# Side-chain replacements in a nanobody against Rrp4

The target is exosome complex component Rrp4 from Methanosphaera stadtmanae.

Target sequence: MIFVENKEIVLPGSLLTDNNYKLGRGTYKENGKIYSSITGLVYFESEQIKVIPLKDTYSPNYGDLVIGRVTGSSYSSWSIDINSTYHGFLPTTELYDKNEPNINNIINIKDMLLLRVANVDEINRVKLTLRSRGLGKFNQGTIIKVKQPTIHFLSEENAFLTTMIQEYTYTDVIIGKNGLIWINGLKENIERIIEIIELIEKEEPLKHNLIKHIQSMILNPK

Starting nanobody, numbered sequentially along the chain: DVQLVESGGGLVQAGGSLRLSCAASGFTSNNDRMYWGRQAPGKGREWVSGISPDGSRTIYAKSVKGRFTISRDNAKNTLYLQMNNLKPEDTALYYCARRGLGEPFYEYWGQGTQVTVSS

This is the structural model for those sequences.
Amino acid sequence: MIFVENKEIVLPGSLLTDNNYKLGRGTYKENGKIYSSITGLVYFESEQIKVIPLKDTYSPNYGDLVIGRVTGSSYSSWSIDINSTYHGFLPTTELYDKNEPNINNIINIKDMLLLRVANVDEINRVKLTLRSRGLGKFNQGTIIKVKQPTIHFLSEENAFLTTMIQEYTYTDVIIGKNGLIWINGLKENIERIIEIIELIEKEEPLKHNLIKHIQSMILNPK
Amino acid sequence: DVQLVESGGGLVQAGGSLRLSCAASGFTSNNDRMYWGRQAPGKGREWVSGISPDGSRTIYAKSVKGRFTISRDNAKNTLYLQMNNLKPEDTALYYCARRGLGEPFYEYWGQGTQVTVSS
């Protein structure tokens, strides 16, 4: 039996289902029943149930792609703000092991970096890594901050819209799990994409035909 | 081992022309978008012109449209920017960039070539 509707707001301890779903983020199982562990929107996606938080606070997980700002430096690591209550750090050995030629060997305070979460320890320290291709310092573009449901909308629920944006406006869009989005291209197109994202954040999940309206905004530049 | 090297900058009088080149090496595929950006003294970076992987689609900033032409030669792994009717406002460090569209996410940058347009 399913006790809540898709995209319904749930609270910690809310009973979601006694059906056999794979557990996603924000859920736990007890005595054969699946519950929410957080306040958020419930999603039933194929074989998985998950809850996306309504709060603006990012909770880091292993493998997440994040956008971070360098806030401090020491002999052994950089301190990184990853838009979370959890503290991020990047070991200095990451530069010595990086195979990408585009990585700047100099990382400075206030630099913006594209990173992955390598580990989240028991005291909520977040180890970050640069050891995938394409990770590194941003040298150009615009970064905006959005809420977690907007990240889910653009990266999982309607990923084709993000692809369509990149193709039709000739822009690059990188979506960080931590609520930051990097956009690079012509200034006018960046502004247009920001307007689209602001519309999504304001009106999702309430508006019928939002997808069709967004597609029209992408295809009909002013 | 991957590298982008710009060349062809220099000093030119207003109304003149220059052709910039960006040689790419160490890439295994020509499926990447490429673009030119520039940074004038005391100003932020400006996105100038881009070209699709197969060269069929080009896009230009309004300030250079009609004067600049982007092209690529995938056999030579080289990106070009033909700059005609140059203006003092075009004075900047010009750099090329190469960006993959899928996983893994990556962007590569050259060091740039200086273009100086005298009045």
């Amino acid at each position: 039996m399913i006790f809540v509707e898709n995209k319904e707001i749930v609270l910690p301890g809310s009973l979601l289902t006694d059906n056999n779903y794979k557990l996603g983020r924000g859920t736990y199982k007890e005595n054969g029943k699946i519950y929410s562990s957080i306040t958020g929107l419930v999603y039933f996606e194929s074989e998985q149930i998950k809850v996306i938080p309504l709060k603006d606070t990012y909770s880091p997980n292993y493998g997440d792609l994040v956008i971070g700002r360098v806030t401090g430096s020491s002999y052994s690591s950089w301190s990184i703000d990853i838009n979370s209550t959890y503290h991020g750090f990047l070991p200095t050995t990451e530069l010595y092991d990086k195979n990408e030629p585009n990585i700047n060997n100099i990382i400075n305070i206030k630099d913006m970096l594209l990173l992955r979460v390598a580990n989240v320890d028991e005291i909520n320290r977040v180890k970050l890594t640069l050891r995938s291709r394409g990770l590194g310092k941003f040298n150009q573009g615009t970064i905006i901050k959005v809420k977690q449901p907007t990240i889910h909308f653009l990266s999982e629920e309607n990923a084709f819209l993000t692809t369509m944006i990149q193709e039709y406006t000739y822009t690059d869009v990188i979506i960080g799990k931590n609520g930051l989005i990097w956009i690079n291209g012509l200034k006018e197109n960046i502004e247009r994409i920001i307007e689209i994202i602001e519309l999504i954040e304001k009106e999702e999940p309430l508006k019928h035909n939002l997808i069709k309206h967004i597609q029209s905004m992408i295809l009909n530049p002013k | 081992d991957v590298q982008l090297v710009e060349s062809g900058g220099g000093l030119v009088q207003a109304g003149g022309s220059l052709r910039l080149s960006c040689a790419a090496s160490g890439f295994t595929s020509n499926n990447d978008r490429m673009y030119w950006g520039r940074q004038a003294p005391g100003k932020g970076r400006e996105w100038v012109s881009g070209i699709s992987p197969d060269g069929s689609r080009t896009i230009y900033a309004k300030s250079v449209k009609g004067r600049f032409t982007i092209s690529r030669d995938n056999a030579k792994n080289t990106l070009y920017l033909q700059m005609n009717n140059l203006k003092p406002e075009d004075t900047a460090l010009y750099y090329c960039a190469r960006r993959g569209l899928g996983e893994p996410f990556y962007e590569y940058w050259g060091q740039g070539t200086q273009v100086t347009v005298s009045s």

All structures and effects on binding described here are computed predictions, not measurements.

## Leu101Ile

The first variant replaces Leu101 in the nanobody's CDR3, a residue with no consistent target contact. It is predicted to bind far worse, and the starting design remains the template. The model cannot place this variant reliably on Rrp4, so there are no contacts to explain the loss.

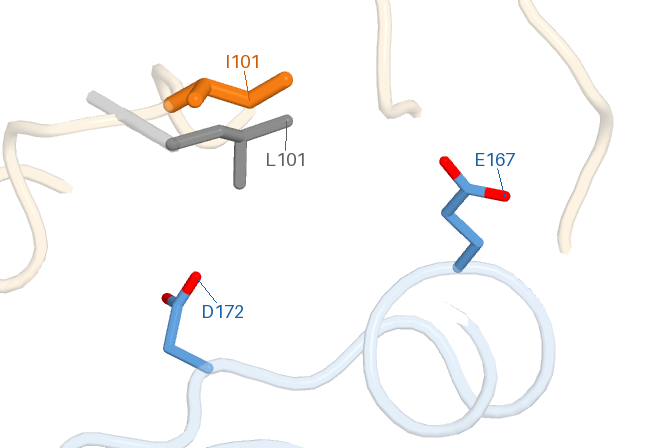
Leu101Ile near target Glu167 and Asp172, with the old side chain in gray, the new one in orange and target residues in blue. The close-ups each come from a single predicted structure, whose polar contacts are dashed; the discussion ignores those that don't recur across predictions.

## Tyr35His

Tyr35 in CDR1 hydrogen-bonds to target Asn184. Histidine leaves predicted binding about level and is not adopted. His35 instead touches and hydrogen-bonds to target Tyr170, and the pose shifts. The nanobody gains contacts with target Glu167 while its Arg45 leaves target Asn139 and Gln140, plausibly an even trade.

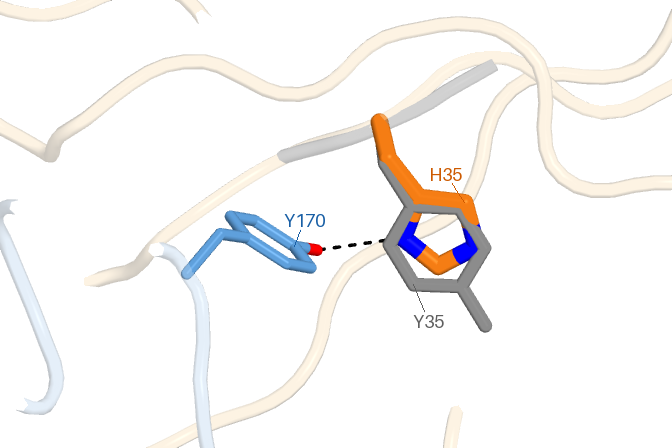
Tyr35His beside target Tyr170, with the old binder superimposed on the new pose.

## Met34Leu

Leucine takes the place of CDR1 Met34, whose backbone hydrogen-bonds to target Tyr170. The modelled interface deteriorates sharply, so methionine stays. No dependable binding orientation emerges. Since leucine offers the same backbone groups, the methionine side chain may matter for supporting the nanobody's own structure.

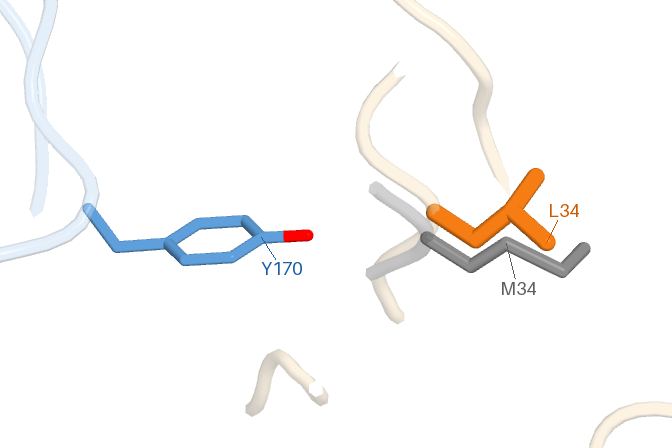
Met34Leu and target Tyr170, with the old binder overlaid on the new pose.

## Phe105Pro

Phe105 in CDR3 rests against target Leu65. Replacing it with proline is expected to enhance affinity, and this variant becomes the template. Pro105 lies against Ile174, on a target strand. Proline provides a compact nonpolar surface and restricts the backbone, which may hold the loop in a shape that suits this patch.

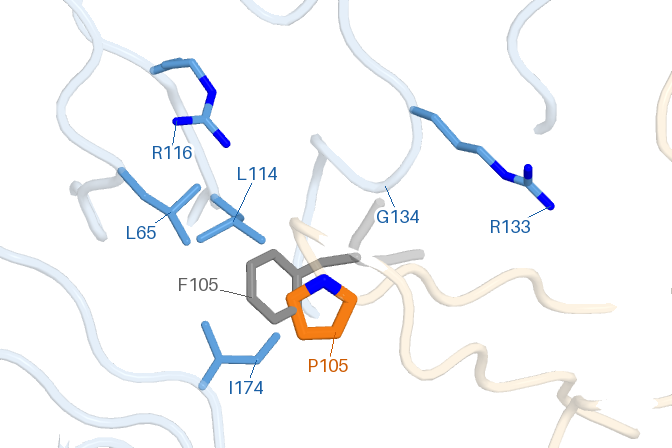
Phe105Pro among target residues including Leu65, Leu114 and Ile174.

## Ile51Val

This replacement shortens CDR2 Ile51, which hydrogen-bonds through its backbone to target Tyr170. Predicted binding hardly moves, and the template keeps isoleucine. Val51 makes the same bond, as is reasonable for a main-chain interaction and a similar, beta-branched side chain.

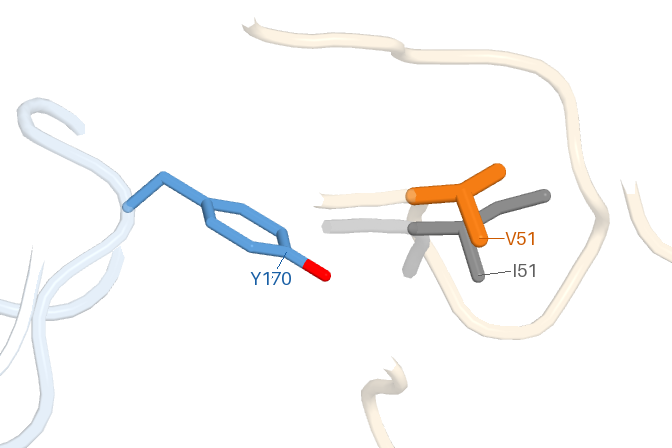
Ile51Val next to target Tyr170.

## Leu101Ile, revisited

Leu101Ile is now made on the template carrying Pro105, where Leu101 still lacks a stable target partner. It is predicted to be tolerated, without a gain, and is not carried forward. Ile101 finds no lasting contact either. The contrast with the first variant suggests that the effect depends on the surrounding loop, which proline may make more forgiving.

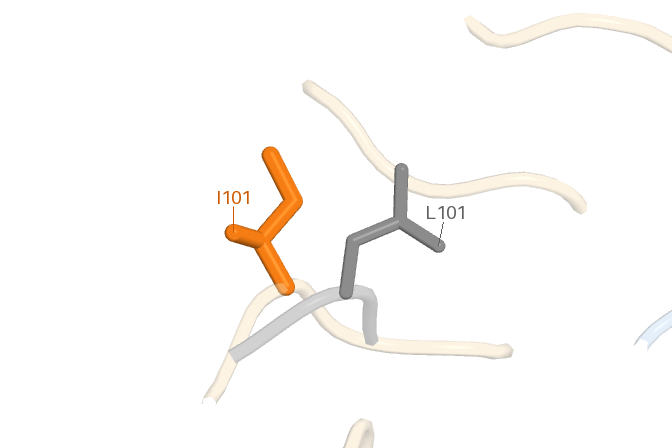
Leu101Ile, with no target residue near enough to be drawn.

## Pro105Ile

Isoleucine replaces the nanobody's Pro105, which touches target Ile174. The variant comes out behind in the prediction, so proline is retained. Ile105 keeps that contact and adds a main-chain hydrogen bond with target Gly134, but binder Glu107 loses contact with target Trp182. With proline ahead of both phenylalanine and isoleucine, loop geometry probably counts for more here than hydrophobic bulk.

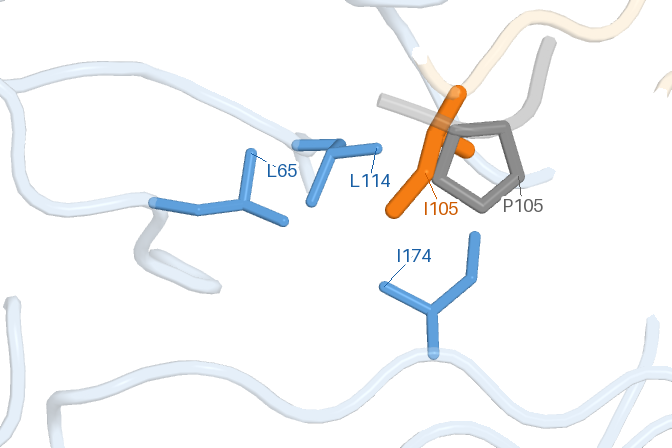
Pro105Ile with target Leu65, Leu114 and Ile174.

## Glu107Ile

Glu107 in CDR3 lies against target Trp182. Isoleucine here is predicted to be advantageous and joins Pro105 in the template. Ile107 still meets the tryptophan, while binder Tyr95 gains packing against target Gln140 and binder Arg99 a hydrogen bond to target Gln166. The likely benefit is removing a carboxylate, which is costly to shield from water, from a largely nonpolar patch near target Asp172.

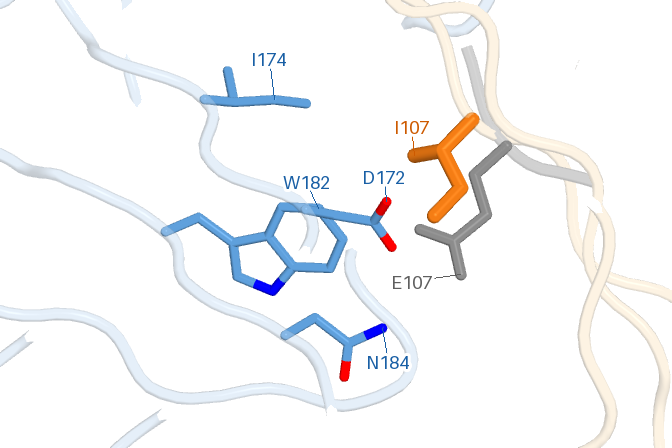
Glu107Ile with target Asp172, Ile174, Trp182 and Asn184.

## Arg99Phe

Phenylalanine replaces CDR3 Arg99, which contacts target Asp172 and Ile174 and hydrogen-bonds to target Gln166 and the Val173 backbone. The modelled interface improves, and Phe99 is carried forward. The ring gives up those hydrogen bonds but covers target Trp182 as well as Asp172 and Ile174. Burying more of this hydrophobic strand surface apparently outweighs the lost polar interactions.

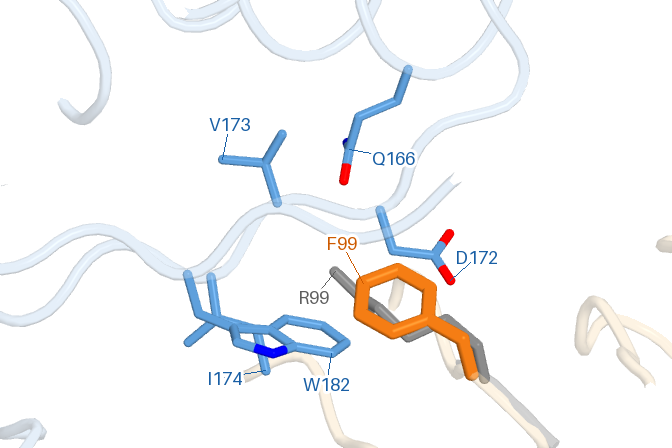
Arg99Phe with target Gln166, Asp172, Val173, Ile174 and Trp182.

## Ile59Ala

Ile59 in CDR2 sits against target Tyr170 and Leu186. Trimming it to alanine makes little difference to expected affinity, and the template is unchanged. Ala59 reaches only the tyrosine. The leucine contact seems dispensable, perhaps because binder Trp47 also covers that residue.

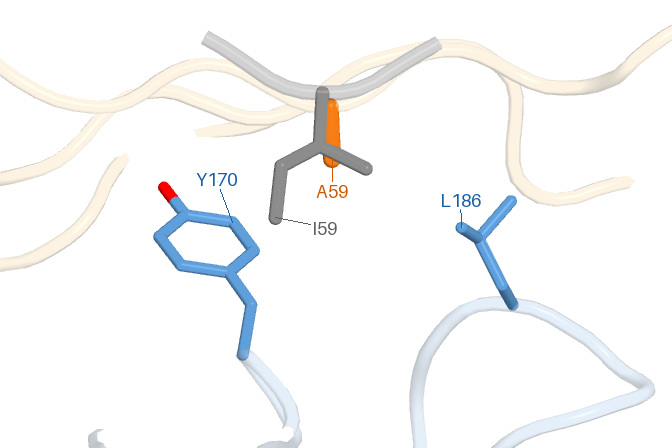
Ile59Ala beside target Tyr170 and Leu186.

## Ile51Leu

Leucine is tried in place of binder Ile51, whose backbone bonds to target Tyr170. The two designs come out about even in the prediction, and isoleucine stays. Leu51 preserves the hydrogen bond, as valine does, suggesting that the exact aliphatic shape matters little here.

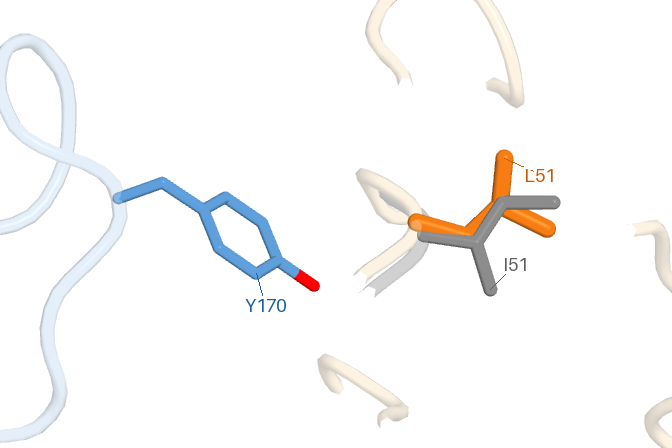
Ile51Leu next to target Tyr170.

## Ile107Asp

Aspartate replaces binder Ile107, which nestles against target Phe138, Ile174 and Trp182 and makes a backbone hydrogen bond to target Asn102. This is predicted to be severely damaging, and the template keeps Ile107.

Asp107 retains the backbone bond but leaves the hydrophobic cluster to hydrogen-bond with target Asn139. The pose shifts, and binder Arg45 loses contacts with that same asparagine. As with glutamate, a negative charge seems poorly suited to this site, and the new hydrogen bonds do not appear to compensate.

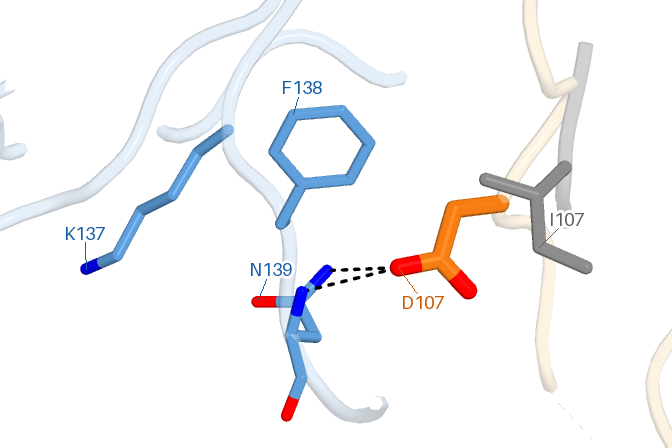
Ile107Asp with target Lys137, Phe138 and Asn139, the old binder superimposed on the new pose.

## Tyr108Ile

Tyr108 in CDR3 spans target loop residues Pro101, Asn102, Arg133 and Gly134, hydrogen-bonding to target Glu100 and the Gly134 backbone. Isoleucine is predicted to be roughly neutral and is not adopted. Ile108 touches only target Arg133. New contacts elsewhere, including binder Phe27 with that arginine and binder Gln111 with target Asn102, may offset the losses.

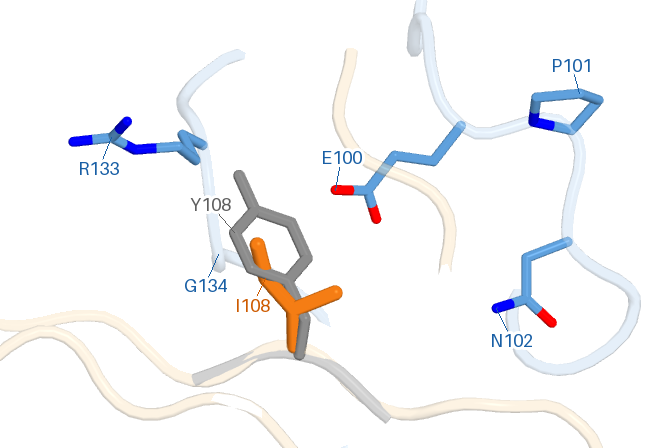
Tyr108Ile with target Glu100, Pro101, Asn102, Arg133 and Gly134.

## Arg57Ile

Arg57 in CDR2 hydrogen-bonds to the backbone of Glu167 and Tyr168 in a target helix. With isoleucine, the nanobody is predicted to bind about as well, and the template stands. Ile57 has no persistent target contact. The arginine's bonds may be worth little overall, as is common where water can satisfy the same groups.

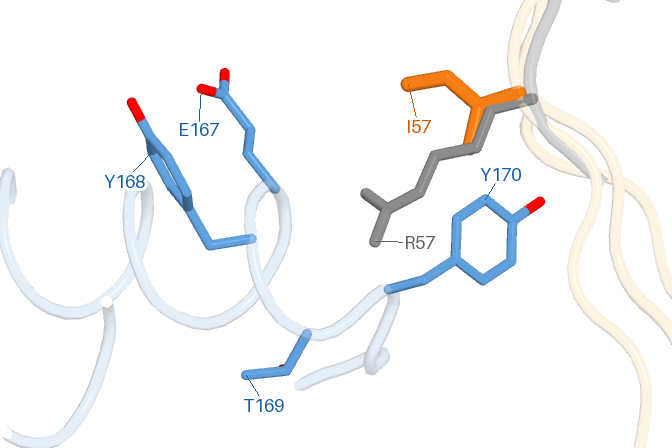
Arg57Ile near target Glu167, Tyr168, Thr169 and Tyr170.

## Tyr108Ser

Serine replaces binder Tyr108, which bridges the target loops around Pro101 and Arg133. This is expected to reduce affinity slightly, so tyrosine remains. Ser108 makes no sustained contact, and binder Ile107 and Trp109 lose their backbone bonds to target Asn102. Those bonds also disappear with Tyr108Ile, so the small penalty more likely reflects serine being too short to reach the target.

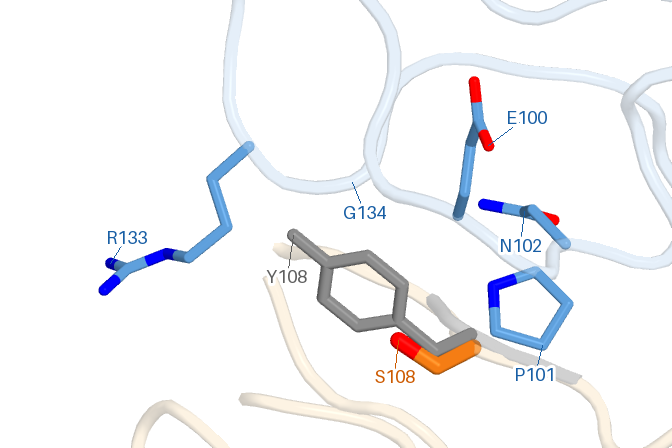
Tyr108Ser with target Glu100, Pro101, Asn102, Arg133 and Gly134.

## Gly50Tyr

Gly50 in CDR2 only grazes target Tyr170. The tyrosine variant falls far behind in the prediction and is dropped. Tyr50 does press against the target tyrosine, but binder Arg33 loses its packing there, and binder Arg45 no longer lies against target Asn139 and Gln140. The large ring probably crowds a closely fitted region and disturbs its neighbours.

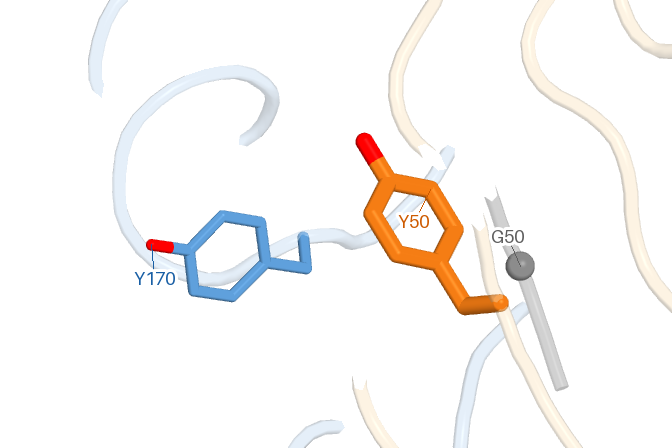
Gly50Tyr beside target Tyr170.

## Ile107Asn

Asparagine replaces binder Ile107 at its contact with target Phe138, Ile174 and Trp182. Predicted affinity is essentially unchanged, and the template keeps isoleucine. Asn107 still touches target Trp182 and bonds through its backbone to target Asn102. Because asparagine is close to aspartate in size but uncharged, avoiding negative charge looks more important here than being hydrophobic.

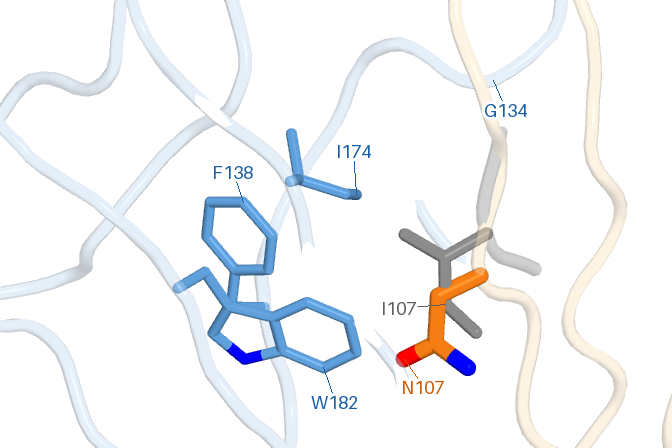
Ile107Asn with target Gly134, Phe138, Ile174 and Trp182.

## The resulting design

The best design overall is Arg99Phe/Phe105Pro/Glu107Ile, which is predicted to bind far better than the starting nanobody, with a confidently modelled interface.

Final sequence: DVQLVESGGGLVQAGGSLRLSCAASGFTSNNDRMYWGRQAPGKGREWVSGISPDGSRTIYAKSVKGRFTISRDNAKNTLYLQMNNLKPEDTALYYCARFGLGEPPYIYWGQGTQVTVSS

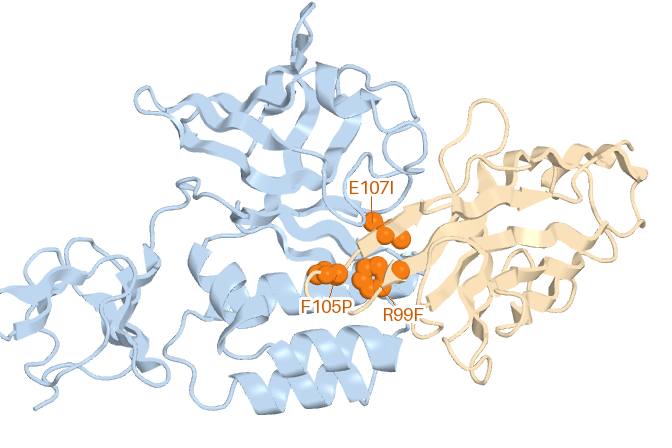
The whole final complex, with the target in pale blue, the binder in pale orange and side chains that differ from the start as orange spheres.

## What Rrp4 wants from a binder

The predictions favor a CDR3 that covers target Ile174, Trp182 and Phe138 with uncharged side chains. That means phenylalanine over arginine at binder position 99, proline over larger hydrophobic residues at 105, and a neutral residue at 107, where isoleucine and asparagine fare similarly. At binder position 108, tyrosine or isoleucine is slightly preferable to serine.

Around this core, the modelled complex surrounds target Tyr170 with binder Arg33, Trp47 and Ile59. Binder Arg33 also forms a salt bridge with target Asp172, while framework Arg45, Tyr95 and Trp109 engage the target loop from Phe138 to Gln140. Of these binder residues only Ile59 is varied, so the others' importance is inferred from contacts alone. Binder positions 35, 51, 57 and 59 tolerate the replacements tried.

The predictions favor keeping the nanobody's Met34 and Gly50, and treating its position 101 as sensitive to loop context. Above all, they argue against a bulky ring at binder position 50 and an acidic side chain at 107.